# Side-chain changes in a minibinder against a bacterial tyrosine-protein phosphatase

The target is a bacterial tyrosine-protein phosphatase.

Target sequence: MKPILLRAPLRAATSIVASIAAAAYGWAGFLALSGNAHVVIPGELYRSAQLSAPSLETFIEREGIRTVVNLKGARPGKPWYDAERRVAETAGVQLVDFEWRAQDEVPPADVAAFIETMRTLAKPILIHCHAGADRTGLAVALYLAGVTGADEETAEAQLSFWYGHVGLPFTAAWPMDLTFEREEAGLGYQDS

Starting binder: MSMRYELRVDKEGHRYARAVFTYRDRRDGKERELRIRIYLPKGEDGSEAHRLALSIYRVLRRVV

Computed backbone of the complex, before any changes:
Amino acid sequence: MKPILLRAPLRAATSIVASIAAAAYGWAGFLALSGNAHVVIPGELYRSAQLSAPSLETFIEREGIRTVVNLKGARPGKPWYDAERRVAETAGVQLVDFEWRAQDEVPPADVAAFIETMRTLAKPILIHCHAGADRTGLAVALYLAGVTGADEETAEAQLSFWYGHVGLPFTAAWPMDLTFEREEAGLGYQDS
Amino acid sequence: MSMRYELRVDKEGHRYARAVFTYRDRRDGKERELRIRIYLPKGEDGSEAHRLALSIYRVLRRVV
Repeated sequence: MKPILLRAPLRAATSIVASIAAAAYGWAGFLALSGNAHVVIPGELYRSAQLSAPSLETFIEREGIRTVVNLKGARPGKPWYDAERRVAETAGVQLVDFEWRAQDEVPPADVAAFIETMRTLAKPILIHCHAGADRTGLAVALYLAGVTGADEETAEAQLSFWYGHVGLPFTAAWPMDLTFEREEAGLGYQDS
Repeated sequence: MSMRYELRVDKEGHRYARAVFTYRDRRDGKERELRIRIYLPKGEDGSEAHRLALSIYRVLRRVV
């Protein structure tokens, strides 16, 4: 009988890890190529990465978007921003700019201002940042929790790998998770 | 806390509202600035953007 190789369990574990990594990489690639565009609430709320001008124009017409919320801040003179602004102008759509950074917690006052803004904007709304994962994930989670009253699990799912967000403490975008966790009490998730 | 609200026109002739809120963050004592820009669709006179800025101001007065 040939000896049982001590390496067989290690090679099996390595193959599983490699397969998971490949699937994760493939999913992230698909999100990037597709614009990371998702329906959050049909007819009310949509999320995406920063879209090209043609893709944004198509998305606005198809979904009947009334407001685009940009979380990257106003960037006059940058080709992507000027193109986005011109698409919104041509389509008769309101463009609203907030400046968030994925590497910084969003201050409590800025969260309150964001939620109040979202209550009043003409729907449907498209929210985007750069990748559509981190800042957009936080924004959509805050909308679900603070505007619609969704439960914590439903809101927090918007900050997940399904949308390309990696919620781990050593990542640059961990402040998005910290912001939502900090806001949980004020959103009504305490003492359940 | 203070709010500064302006209707402006960019270099390409597009109208926008700019709301700037200056406040002191209670958590660390730092002064912070919240800036919101709202480009106005054709035919809009900015009254809705102004009402939004005022509603944000009222909310922020309770929080900061």

All structures and binding effects described here were computed, not measured.

## 1. Glu12 to Asp, Arg27 to Ala

Together, these binder mutations were predicted to impair binding. Loop residue Glu12 had formed salt bridges with target Arg85 and Arg86, but the shorter Asp reached only Arg85. In another loop, Ala27 gave up the arginine's contact with target Pro108. Either loss could have mattered, and the starting binder remained the template.

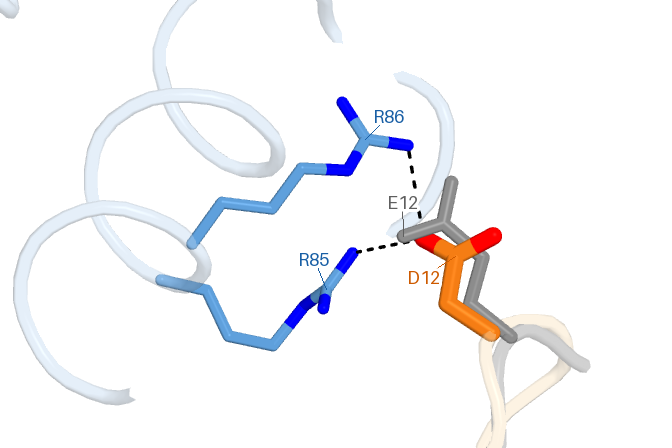
Glu12 to Asp beside target Arg85 and Arg86, with the old side chain gray, the new one orange and target residues blue. Throughout, dashed lines are the polar contacts of just the one model drawn; the text follows the consensus of the predictions, so the two can differ.

## 2. Leu52 to Ile

Predicted binding was essentially unchanged, so the template stayed. Leu52, in the binder's helix, had rested against target Thr117 and Thr120, which the β-branched Ile only grazed. Binder Val63 picked up a contact with target Ala109, possibly compensating.

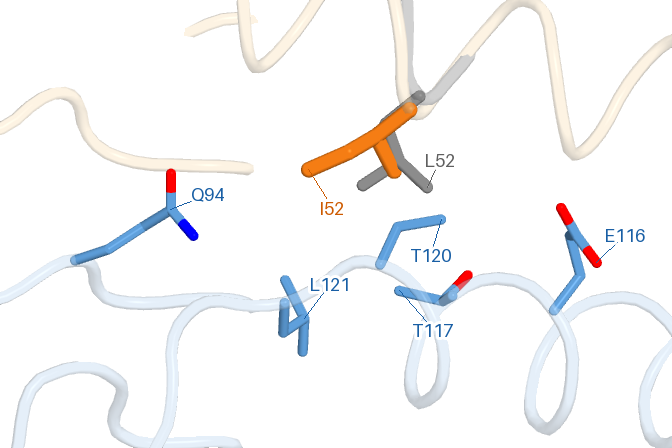
Leu52 to Ile, with target Thr117, Thr120 and Leu121.

## 3. Arg27 to Tyr, Leu52 to His

This design was predicted to impair binding severely. Tyr27 found no lasting contact with the target. His52 hydrogen-bonded to target Thr120 and touched Leu121 but left Thr117. Partly burying a polar ring may have been costly, though its effect could not be separated from the loss of Arg27.

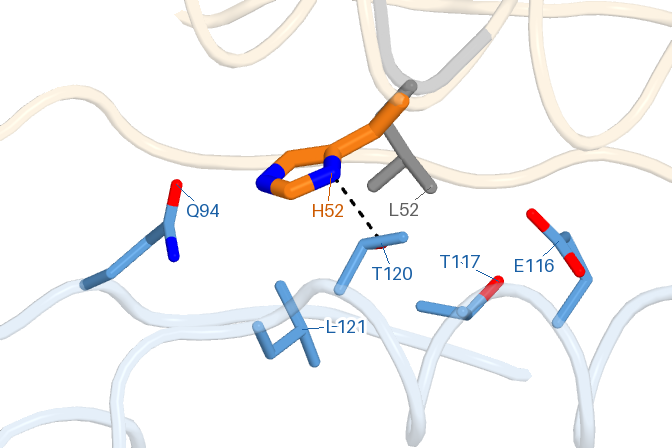
Leu52 to His, with target Thr117, Thr120 and Leu121.

## 4. Arg37 to Ala, Tyr39 to His

The pair made no appreciable difference to predicted binding and was not kept. Both positions, on the binder's third strand, retained their backbone hydrogen bonds to target Asp97 and Leu95, respectively. Ala37 no longer reached target Ala74, while His39 added hydrogen bonds to target Tyr81 and Asp97. The side-chain changes may have offset each other.

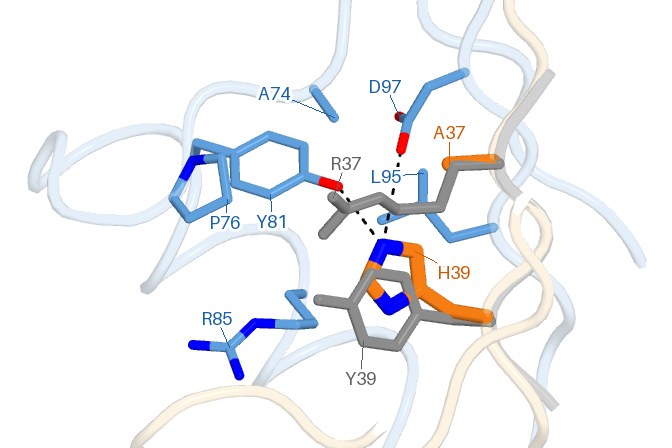
Arg37 to Ala and Tyr39 to His, with target Ala74, Tyr81, Arg85, Leu95 and Asp97.

## 5. Arg27 to Glu, Arg37 to Tyr

Here the mutations were predicted to impair binding. Tyr37 reproduced the arginine's contacts with target Ala74 and Asp97. Glu27 removed a like-charge pairing with target Arg182, yet made no stable contact and lost target Pro108. That made position 27 the more obvious suspect, without proving it.

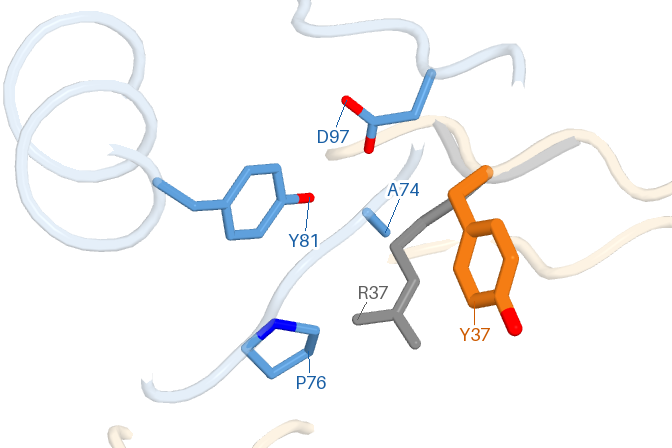
Arg37 to Tyr, with target Ala74 and Asp97.

## 6. Ser55 to Leu, Leu60 to Phe

These helix mutations were predicted to impair binding. Leu55 still touched target Glu116 but had no hydroxyl to maintain the serine's hydrogen bond. Phe60 extended its contact from target Ala109 to Ala113, while binder Leu52 lost target Thr120. The missing hydrogen bond, or a helix nudged by the rigid ring, could have been responsible.

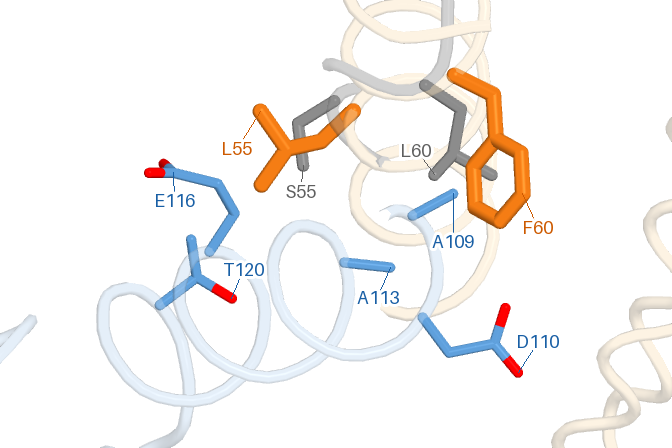
Ser55 to Leu and Leu60 to Phe, with target Ala109, Ala113 and Glu116.

## 7. Pro41 to His

On its own, this mutation was predicted to impair binding greatly. Pro41, in the loop after the third strand, had lain against target Gly92 and Gln94. His touched Gly92 and Val93 instead and hydrogen-bonded to the target backbone from Gly92 to Gln94. Those bonds may not have repaid the cost of stripping water from the ring.

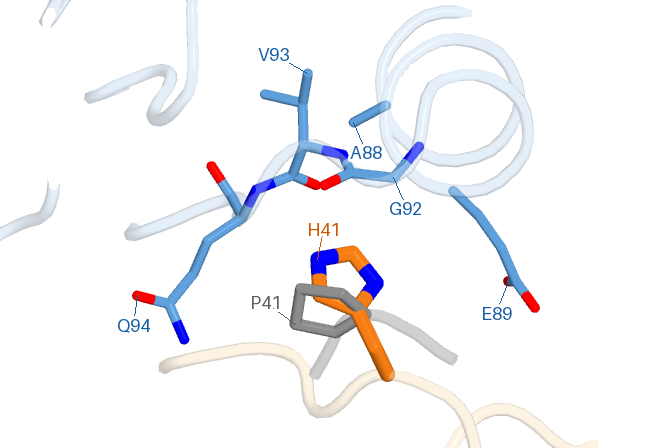
Pro41 to His, with target Gly92, Val93 and Gln94.

## 8. Tyr39 to Asp, Val63 to Trp

The combination was predicted to impair binding sharply. Asp39 kept the backbone pairing and gained a salt bridge with target Arg85. Near the helix's end, Trp63 covered target Pro108, Ala109 and Ala112, a surface Val had hardly reached. However, binder Arg37 now sat near the like-charged target Arg85, and binder Pro41 lost target Gln94. The missing ring at 39 or the bulk at 63 may have unsettled the fit.

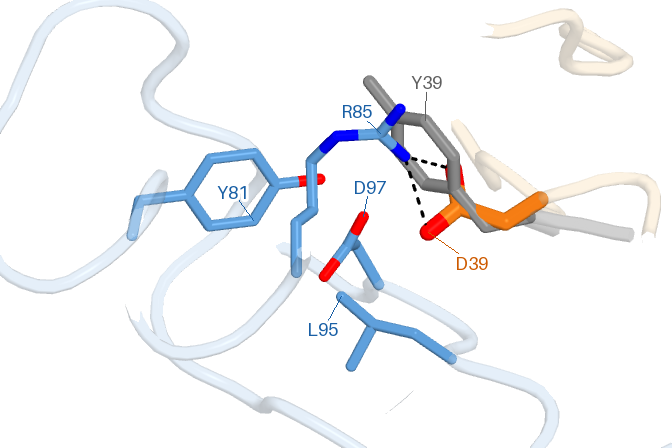
Tyr39 to Asp, with target Tyr81, Arg85, Leu95 and Asp97.

## 9. Val59 to Phe

This single helix mutation was predicted to impair binding heavily. Phe met the same target residues as Val, Ala112 and Glu116, but binder Ser55 no longer packed against Glu116, and binder Val64 came to touch target Ala109. The ring was probably too large for this spot between the helices.

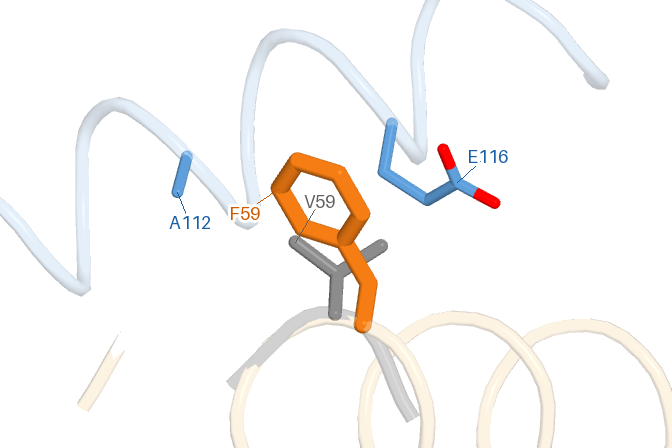
Val59 to Phe, with target Ala112 and Glu116.

## 10. Tyr23 to Leu

Predicted binding held about level, and the template was unchanged. Tyr23, on the second strand, had touched target Ala109 and hydrogen-bonded to Asp110, whereas Leu scarcely reached either. Binder Arg32 formed a salt bridge with Asp110, perhaps standing in for the hydroxyl. Binder Arg27 also moved away from target Pro108 and Arg182, suggesting that its Pro108 contact was not essential.

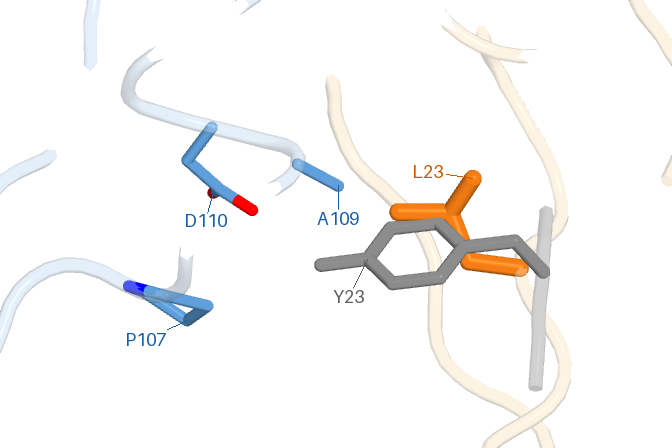
Tyr23 to Leu, with target Pro107, Ala109 and Asp110.

## 11. His14 to Ser, Pro41 to Leu

The two mutations were predicted to improve binding, and this design became the template. On the second strand, Ser14 traded the histidine's packing for a hydrogen bond to target Glu89 while keeping the one to Arg85. Leu41 added target Val93 to the proline's contacts, and binder Tyr39 gained a backbone hydrogen bond involving target Gln94. A nonpolar, flexible side chain may have suited position 41 better than His, although neither mutation was tried alone.

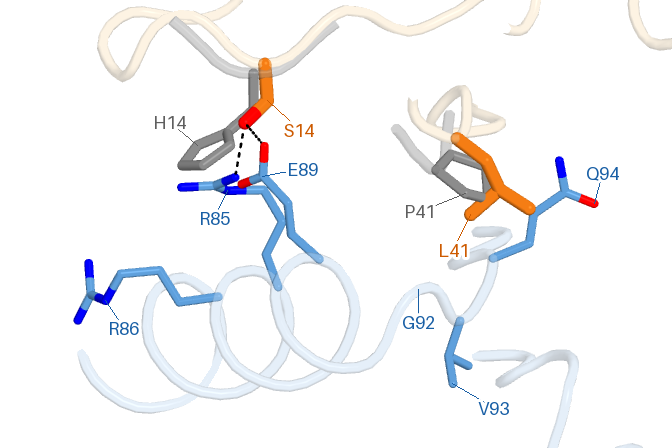
His14 to Ser and Pro41 to Leu, with target Arg85, Glu89, Gly92, Val93 and Gln94.

## 12. Leu41 to Tyr, Glu44 to Asp

Against the new template, these loop mutations were predicted to impair binding. Tyr41 kept the leucine's contacts and added a hydrogen bond to the backbone of target Arg66, while Asp44 lost a marginal contact with target Gln94. The contacts offered little explanation, but a polar ring at 41 had again accompanied a decline.

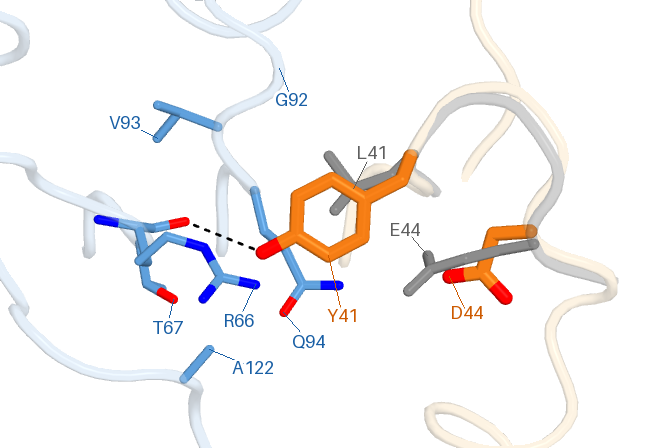
Leu41 to Tyr and Glu44 to Asp, with target Arg66, Gly92, Val93 and Gln94.

## 13. Glu12 to Arg, Ile36 to Leu

This pair was predicted to impair binding markedly. Arg12 gave up the salt bridges to target Arg85 and Arg86 and placed a positive charge near Arg86. Binder Asp10 also lost its bridge to Arg85. On the third strand, Leu36 touched target Phe98 as Ile had, so charge reversal seemed the likelier cause.

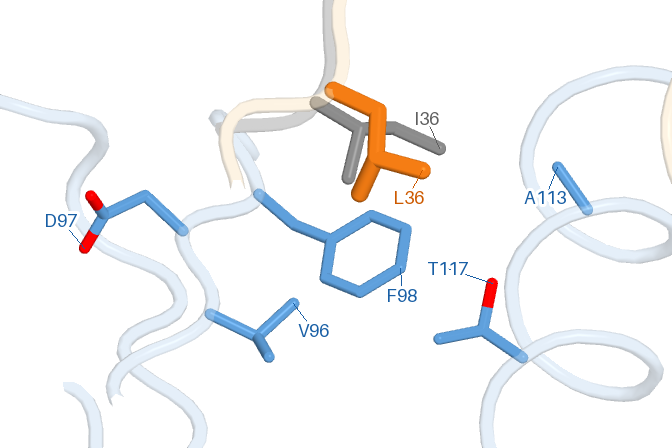
Ile36 to Leu, with target Val96, Asp97 and Phe98.

## 14. Ile38 to His, Leu60 to Tyr

These mutations were predicted to impair binding substantially. His38, on the third strand, kept target Gln94 but lost the hydrophobic contact with Val96. Tyr60 added target Ala113 and a hydrogen bond to Asp110. Meanwhile, binder Leu34, Arg37 and Tyr39 all lost contacts, suggesting that one or both mutations had loosened the strand's fit.

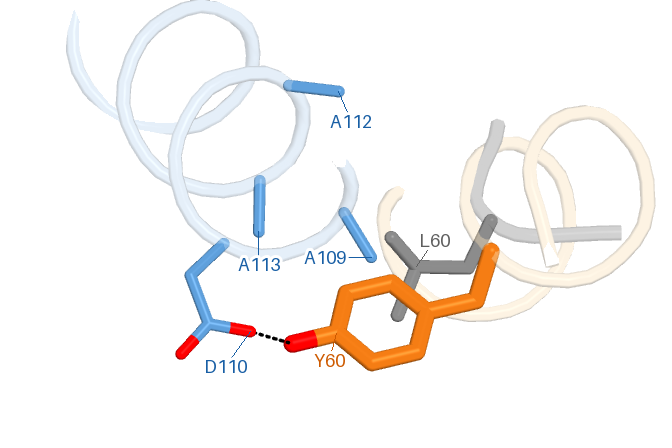
Leu60 to Tyr, with target Ala109, Asp110 and Ala113.

## 15. Leu60 to Met

This mutation was predicted to improve binding and was carried into the template. Met60 spanned target Ala109 and Ala113, where Leu had reached only Ala109, and binder Val63 settled against Ala109. The Phe60 and Tyr60 designs had made these contacts too, but with other mutations present and losses elsewhere. The slim, flexible Met probably filled the space without disturbing its neighbors.

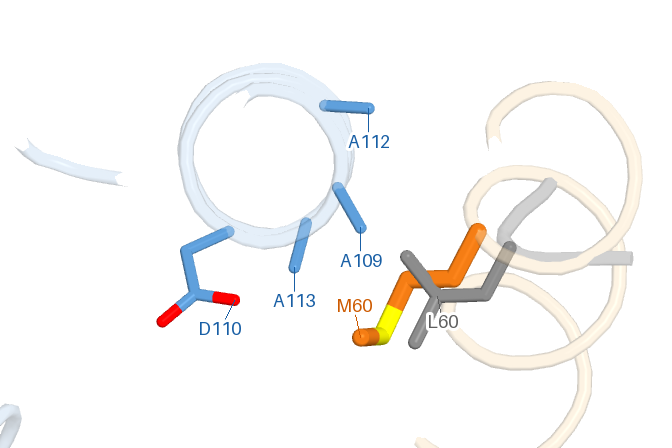
Leu60 to Met, with target Ala109, Asp110 and Ala113.

## 16. Ile56 to Met

Little changed in predicted binding, and the mutation was not retained. Like Ile, Met56 touched target Ala113 from the binder's helix, but it swapped target Glu116 for Thr117, apparently an even exchange.

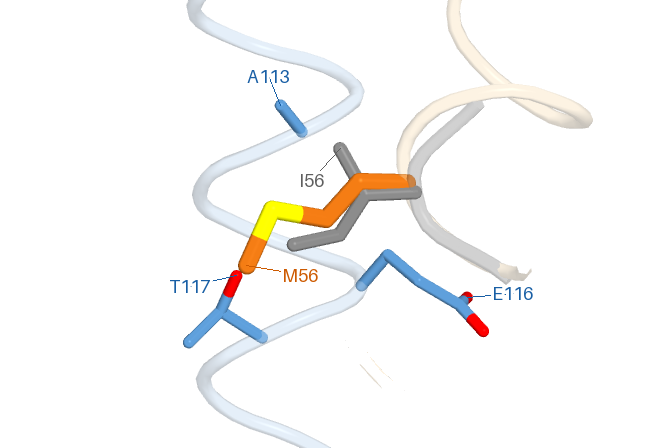
Ile56 to Met, with target Ala113, Glu116 and Thr117.

## What the predictions favor

Design 15 was the best overall, combining His14 to Ser, Pro41 to Leu and Leu60 to Met. It was predicted to bind far better than the starting binder, with a confidently modelled interface.

Final binder: MSMRYELRVDKEGSRYARAVFTYRDRRDGKERELRIRIYLLKGEDGSEAHRLALSIYRVMRRVV

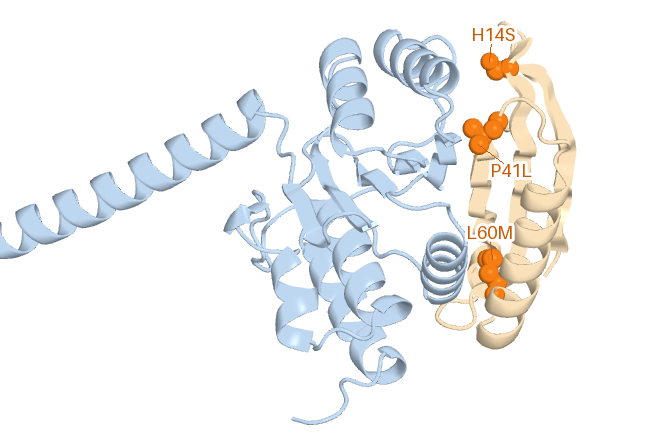
The final complex, with the target pale blue, the binder pale orange and the side chains that differ from the start shown as orange spheres.

The predictions favor a binder strand paired with the target's edge, with positions 37 and 39 hydrogen-bonded through the backbone to target Asp97 and Leu95. Nonpolar Ile36 and Ile38 cover target Phe98 and Val96, and a ring at 39 lies against target Arg85. Leu41 with Ser14 is preferred, as is Glu12 facing the target's arginines.

Along the target helix from Ala109 to Thr120, the binder is best served by aliphatic residues at 52 and 56, compact Val at 59 and flexible Met at 60, with Ser55 hydrogen-bonding to target Glu116. Arg27 is worth keeping, although its role was never isolated.

The clearest things to avoid are His41 and Phe59. Evidence from paired mutations also argues against a positive charge at 12, Asp at 39, His at 38 or 52, and aromatic rings at 60 or 63. An extra hydrogen bond or salt bridge is no guarantee of better predicted binding on this target.